Side-chain substitutions in a minibinder against Ycf40

The target was the Ycf40 protein of Cyanidioschyzon merolae.

Target sequence: MLVIYINGHLTLFKRVMTLQELLDFLKAPLHLITVELNGKVVPSGQWKSISLKSRDRLEIITFAPGG

Starting minibinder: SNLPLSALLDEAEKGIEQARESGVPPEIVDDMAESLSSFRNYEKTGDEKHVDKALYSLYKMYRKLGLSLKETAEVLTMDEEDLKEFVEEEKSQ

In silico complex, binder last:
């Protein structure tokens, strides 16, 4: 059981996930986001190699066009 | 795009009832119920220490079910060393 915070909201999953798998599940617009894991920006090249752990804190920042 | 926590907790409540009806020992059912109550307290308050309490109740349950520390860490998706530290912190409160 994976118990994590996504943008300040608790989310539970019944399986282990990589950061890439989580972003795909959320249907995040991968080319328009910055991802912070536990206060540190994670470059997109590392998303497939990071296995999420319970109590992880994920901040997904989506850029708005023109903003 | 967060999953509704309340829906997950309602499902968990049904699982606890099924465990009781199936004759699961009361000390195991009590840990399950305590975890659910802690997650609902988080839902009501936004206070993340209730999440830690919920995880600690699940830890106690799995240990009583006979899982090793390593096996419990795998089920909770934590590194074994992080679980050790987490448990010591929760015990000291």
């Amino acid at each position: 059981m994976l118990v994590i915070y996504i943008n300040g909201h608790l989310t539970l999953f019944k399986r282990v996930m990589t950061l890439q798998e989580l972003l795909d599940f959320l249907k995040a617009p991968l080319h328009l986001i910055t991802v912070e894991l536990n206060g540190k920006v994670v470059p997109s090249g590392q998303w497939k190699s990071i296995s999420l752990k319970s109590r992880d804190r994920l901040e997904i920042i989506t850029f708005a066009p023109g903003g | 795009s967060n999953l509704p926590l309340s829906a997950l907790l309602d499902e968990a409540e049904k699982g606890i009832e099924q465990a009781r009806e199936s004759g699961v020992p009361p000390e195991i059912v009590d840990d399950m119920a305590e975890s659910l109550s802690s997650f609902r307290n988080y839902e009501k308050t936004g206070d993340e220490k209730h999440v830690d309490k919920a995880l600690y109740s699940l830890y106690k349950m799995y240990r009583k079910l006979g899982l090793s520390l390593k096996e419990t860490a795998e089920v909770l998706t934590m590194d074994e060393e992080d679980l050790k530290e987490f448990v010591e912190e929760e015990k000291s409160q």

All structures and binding effects described here were predicted by computation, not measured in a laboratory.

The first design, L3M+E48D+D52E, rendered the binder far less sticky toward the target in the prediction. Originally, the binder's loop residue L3 lay against target F25, while in helix 3, E48 rested on target Y5 and formed a salt bridge with R57, and D52 paired with target R55. Both acids kept their charge but changed their reach, which may have mattered. The variant had no reliable bound structure, and the starting design remained the current lead.

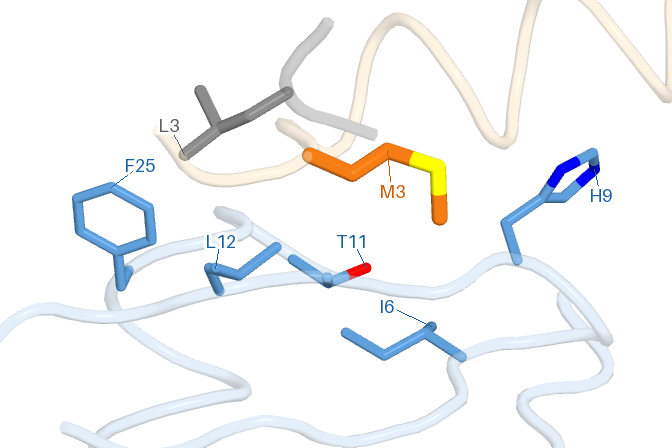
L3M near target H9, L12 and F25, with the old side chain in gray, the new in orange and target residues in blue. In every panel, a dashed line is a polar contact in that particular model; the discussion ignores those that don't recur across predictions.

All told, the D52Y variant was predicted to bind much more weakly. A bulky, neutral ring replaced the carboxylate that had paired with target R55, and no convincing complex emerged. The position probably needed the charge, the compact size or both.

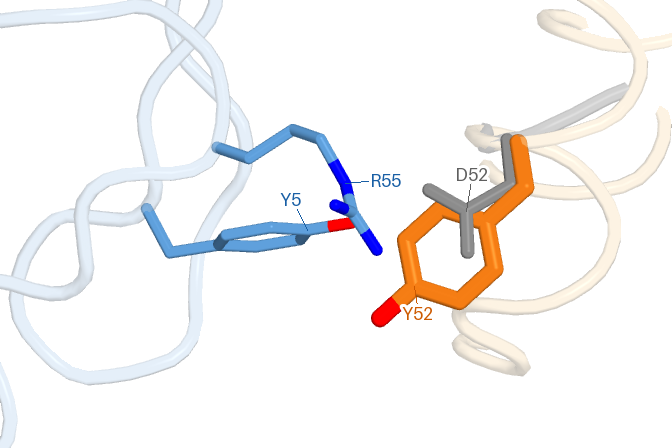
D52Y overlaid on the earlier design's pose, with target Y5 and R55.

It would seem that F39E left predicted affinity far lower. F39, in binder helix 2, had packed against L10 and L12 on a target strand. A charge is costly to bury against leucines, which may explain why the variant could not be placed with confidence.

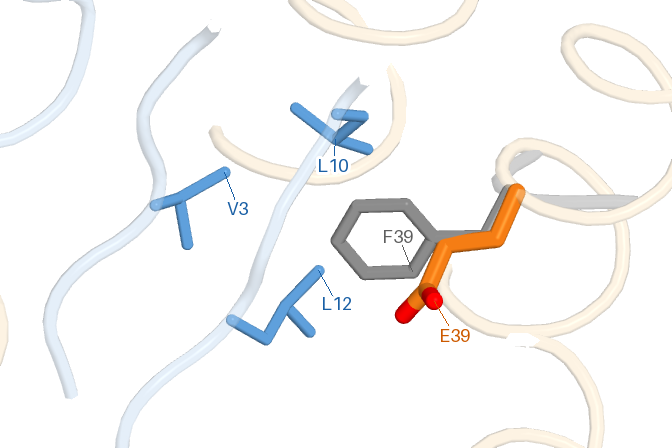
F39E overlaid on the earlier design's pose, with target V3, L10 and L12.

For L55Q, the model indicated severely impaired binding. L55, in binder helix 3, had touched target V3 and R55. Glutamine retained only V3, and nearby binder L58 lost touch with target M1. A polar amide apparently made a poor substitute for leucine in this packing.

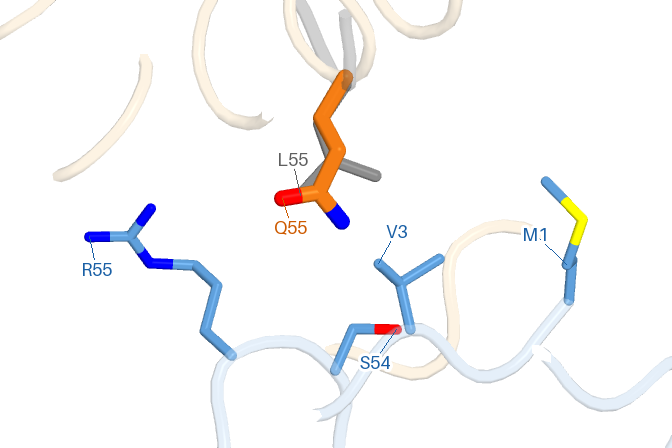
L55Q with target M1, V3, S54 and R55.

When E48I+L55G+L58H was introduced into the current lead, predicted binding declined steeply, and the pose became uncertain. These helix 3 substitutions removed the acid facing target R57, the side chain covering V3 and R55, and the leucine against M1. Glycine also tends to destabilize helices, but the individual effects could not be separated.

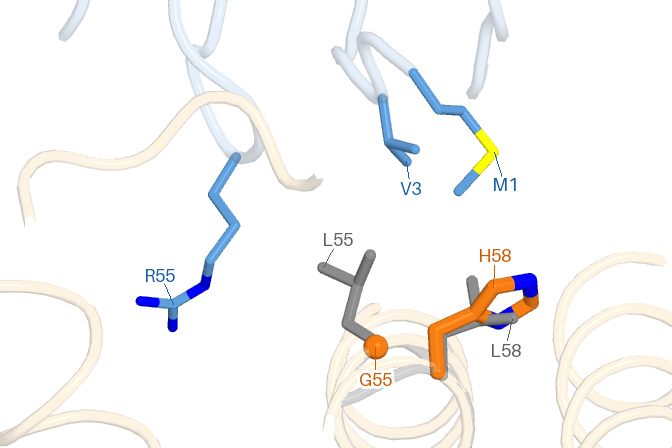
L58H and L55G overlaid on the earlier design's pose, with target M1, V3 and R55.

L3N+E48K+D79L rendered the modelled binder far less sticky, leaving no dependable pose. It put a polar residue where leucine had met target F25, a positive charge where glutamate had met R57, and a hydrocarbon where loop residue D79 had paired with target K53. Any of these mismatches could have contributed.

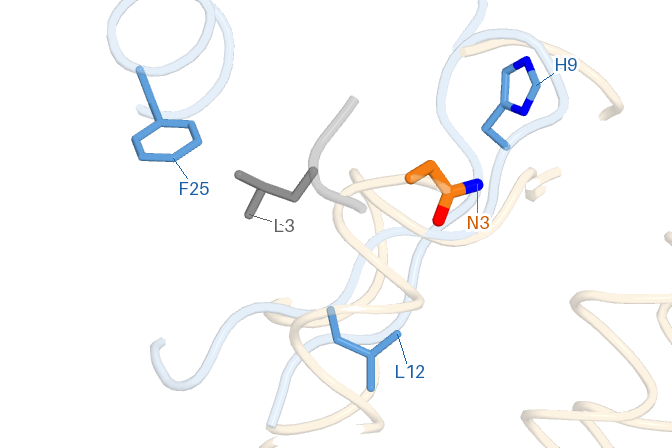
L3N overlaid on the earlier design's pose, with target H9, L12 and F25.

All told, the E11H variant bound no differently in the prediction and was not kept. E11, in binder helix 1, had formed a salt bridge with target K14, whereas histidine found no steady partner. The contact between binder L58 and target M1 also lapsed, so both interactions appeared dispensable here.

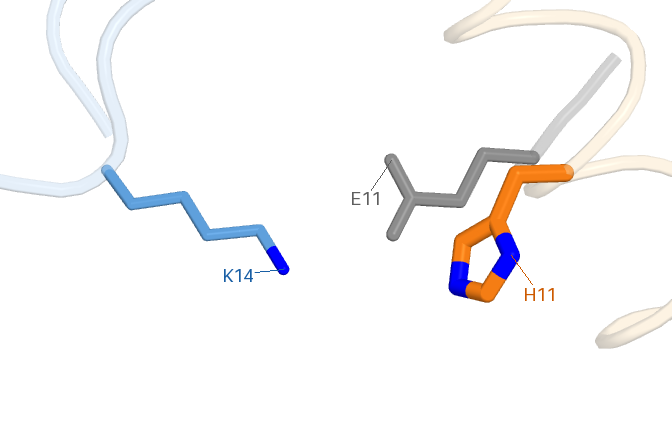
E11H with target K14.

It would seem that D79E left computed affinity about where it was. The longer acid preserved the salt bridge to target K53 and added some packing against it, as though loop and lysine could accommodate either length. The current lead kept D79.

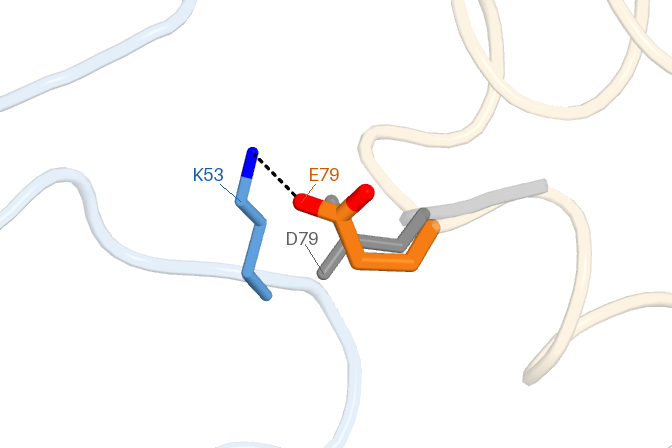
D79E with target K53.

For E27D+Y42F+V51I, the model indicated impaired binding. Binder position 27, in helix 2, had no lasting target contact with either acid. F42, in the same helix, still met target L10, and I51, in helix 3, still met Y5 and L10, although binder L58 lost target M1. These largely unchanged contacts did not explain the decline.

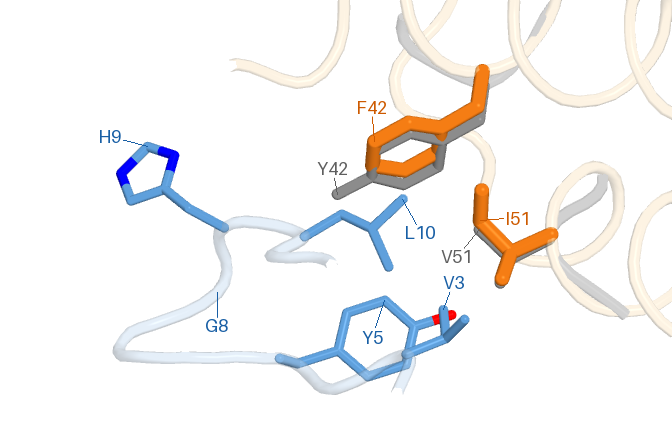
V51I and Y42F with target V3, Y5, G8, H9 and L10.

When Y42L was introduced, predicted binding fell sharply, with no trustworthy pose. Tyrosine had packed on target L10, and hydrophobicity alone evidently could not replace it. Since the phenylalanine variant had preserved that contact, the broad aromatic ring probably mattered, while the value of the hydroxyl remained unresolved.

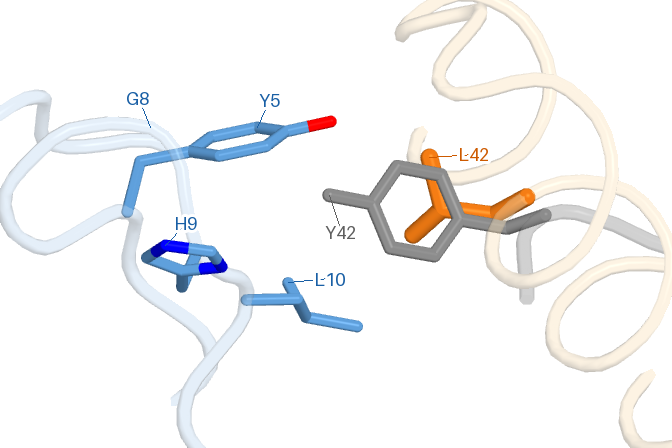
Y42L with target Y5, G8, H9 and L10.

F86Y rendered the binder less sticky in the model. F86, in binder helix 5, had lain against target R55, but tyrosine only grazed it. The added hydroxyl may have shifted the ring away from the arginine.

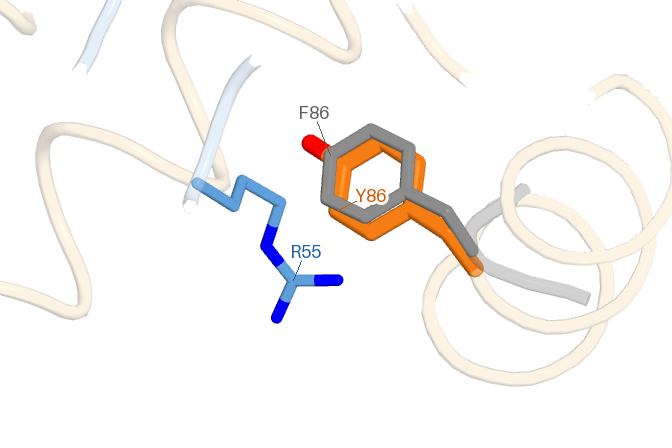
F86Y with target R55.

All told, the E11D+E48D+D52S variant was predicted to bind much more weakly, and its placement was uncertain. It shortened the acids that had reached target K14 and R57 and removed the one paired with R55. Because binder E11 had already proved replaceable, the two helix 3 substitutions were the likelier causes.

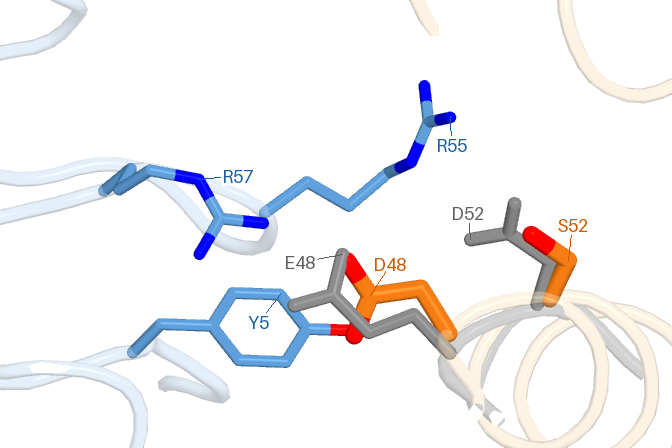
E48D and D52S overlaid on the earlier design's pose, with target Y5, R55 and R57.

It would seem that E48M+L69M+T77Y left predicted affinity far lower. Binder M48 packed on target Y5 and R57 but could form no salt bridge, and position 69, in helix 4, stayed out of steady contact. Loop residue T77 had touched target L2 and hydrogen-bonded to the backbones of M1 and S54. Tyrosine kept the L2 and S54 interactions, traded the M1 bond for one to the K14 backbone, and packed on M1, R15 and V16. Binder L58 again lost target M1. The wider contacts apparently did not make up for those surrendered.

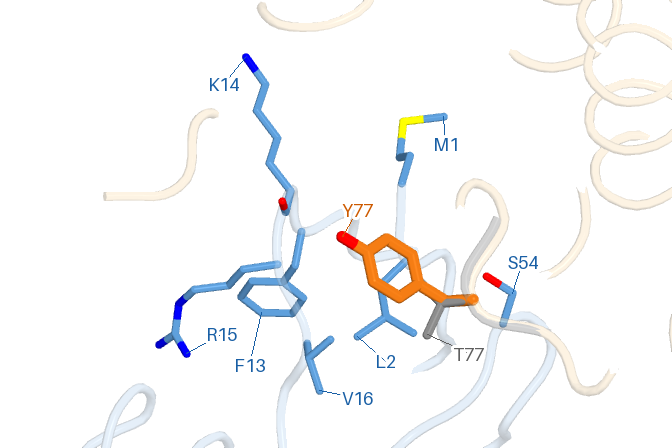
T77Y with target M1, L2, F13, K14, R15, V16 and S54.

For Y62F, the model indicated improved binding, and this design became the current lead. Neither ring at this helix 3 position made steady contact with the target, so the contacts offered no direct explanation. Removing the hydroxyl may have helped the binder's own packing.

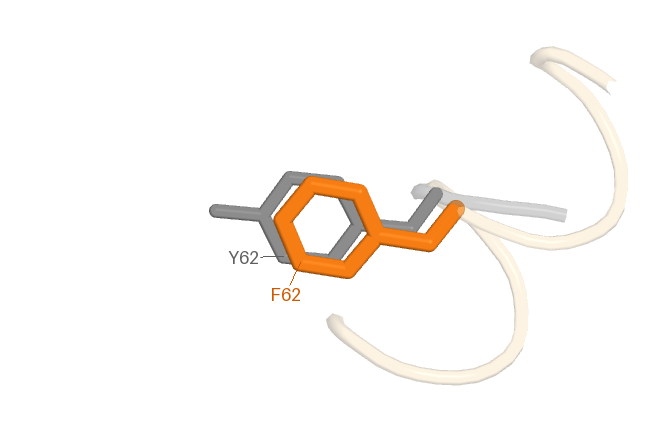
Y62F, with no target residue close enough to be drawn.

When E11S+L58F+D79S was introduced into the new lead, predicted binding declined. The serines gave up the salt bridges to target K14 and K53, while F58 still packed on target M1. Given the earlier tolerance at binder position 11, the lost K53 pairing or the larger ring seemed more likely to be responsible.

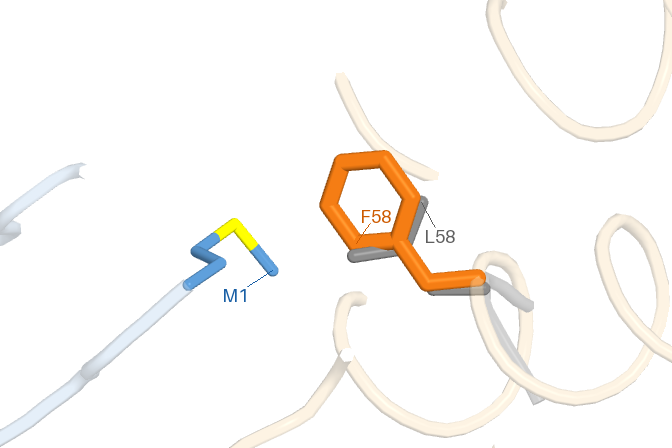
L58F with target M1.

N2T+E48Y+L76Q rendered the binder far less sticky in the prediction, without a credible pose. In the current lead, binder N2 touched target F25, having met H9 in the starting design, and L76 in helix 4 bonded through its backbone to target S54. Glutamine could in principle keep that bond, whereas tyrosine could not reproduce the salt bridge from E48 to target R57. The lost charge was thus a plausible, though unisolated, cause.

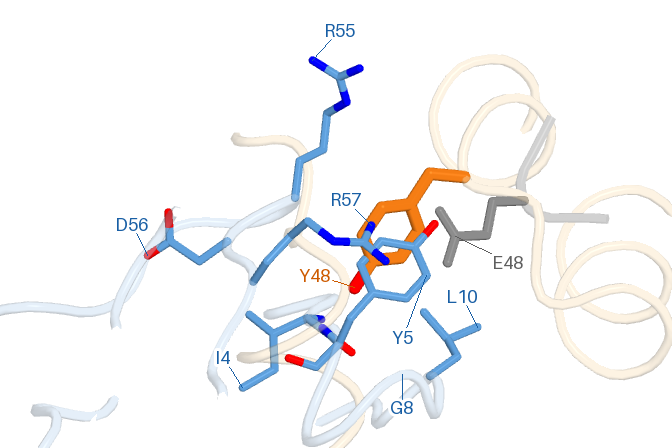
E48Y overlaid on the earlier design's pose, with target Y5, L10, R55 and R57.

All told, the N2L+T72A+V75E variant was predicted to bind more strongly, and it became the current lead, with Y62F retained. Where asparagine in the binder's N-terminal loop had touched only target F25, leucine packed against T11, F13, F25 and L26, a largely nonpolar patch spanning strand and helix. In helix 4, position 72 had no steady target contact before or after, and E75 kept valine's backbone hydrogen bond to target M1. The leucine offered the clearest explanation, although it was never tried alone.

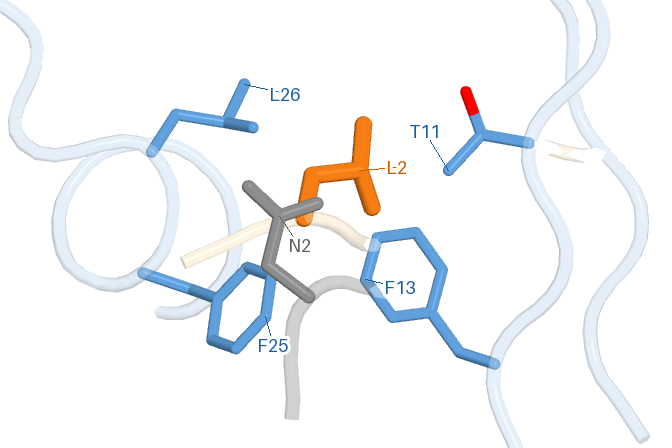
N2L with target T11, F13, F25 and L26.

It would seem that L8Q left predicted affinity essentially unchanged. Leucine in binder helix 1 had only brushed target L12. Glutamine hydrogen-bonded to that residue's backbone, and binder Y42 gained contact with target Y5. The new bond may merely have replaced one to water, and the substitution was not kept.

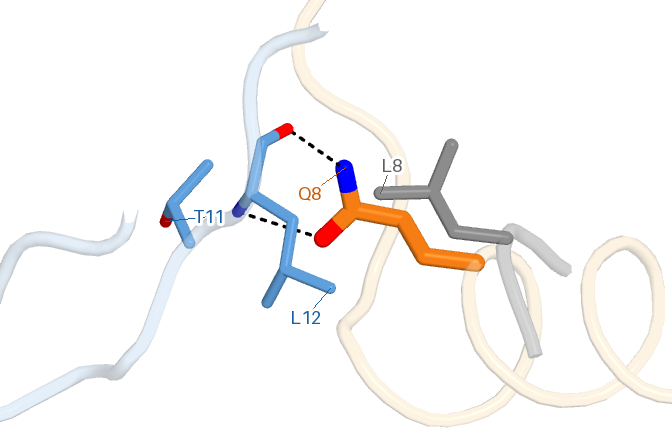
L8Q with target T11 and L12.

For E21K, the model indicated unaltered binding, and the current lead stood. Neither residue at this helix 1 position engaged the target steadily, consistent with the charge reversal making little difference.

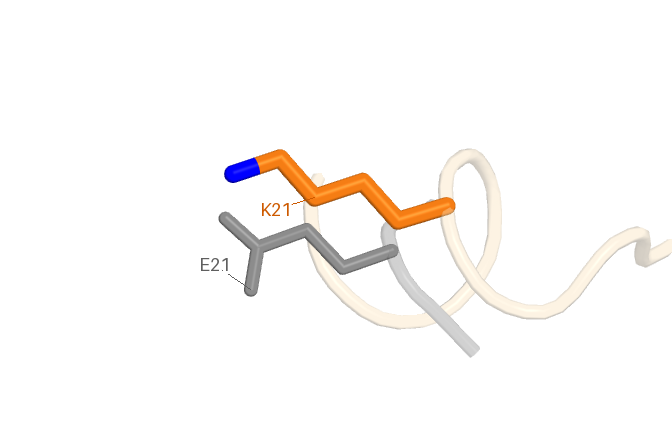
E21K, with no target residue close enough to be drawn.

The best design overall carried N2L+Y62F+T72A+V75E. It had a confidently modelled interface and was predicted to bind far better than the starting design.

Final minibinder: SLLPLSALLDEAEKGIEQARESGVPPEIVDDMAESLSSFRNYEKTGDEKHVDKALYSLYKMFRKLGLSLKEAAEELTMDEEDLKEFVEEEKSQ

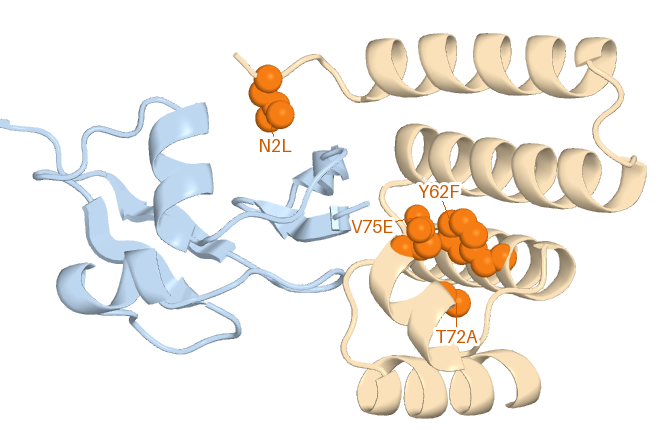
The final complex, with the target in pale blue, the binder in pale orange and side chains that differ from the start as orange spheres.

The predictions favored nonpolar cover for the target's strands: binder F39 against L10 and L12, Y42 against L10, V51 against Y5 and L10, and L55 against V3 and R55. A charge at 39, a polar group at 55 and loss of the ring at 42 were each strongly disfavored. The best design extended this cover with leucine at binder position 2, against target T11, F13, F25 and L26, and benefited from phenylalanine at 62, away from the interface.

The target's arginines appeared to want well-placed acids, with binder D52 facing R55 and E48 facing R57. Every design that altered either fared far worse in the model, although only D52Y was tried alone. Against target R55, binder position 86 was better served by phenylalanine than tyrosine. Either acid at binder position 79 suited target K53, whereas the salt bridge to K14 was expendable. Binder residues 75 to 77 held target M1 and S54 through backbone hydrogen bonds, an arrangement that accommodated glutamate at 75. Overall, the predictions favored preserving these pairings and matching nonpolar surfaces, and extra contacts alone did not guarantee a gain.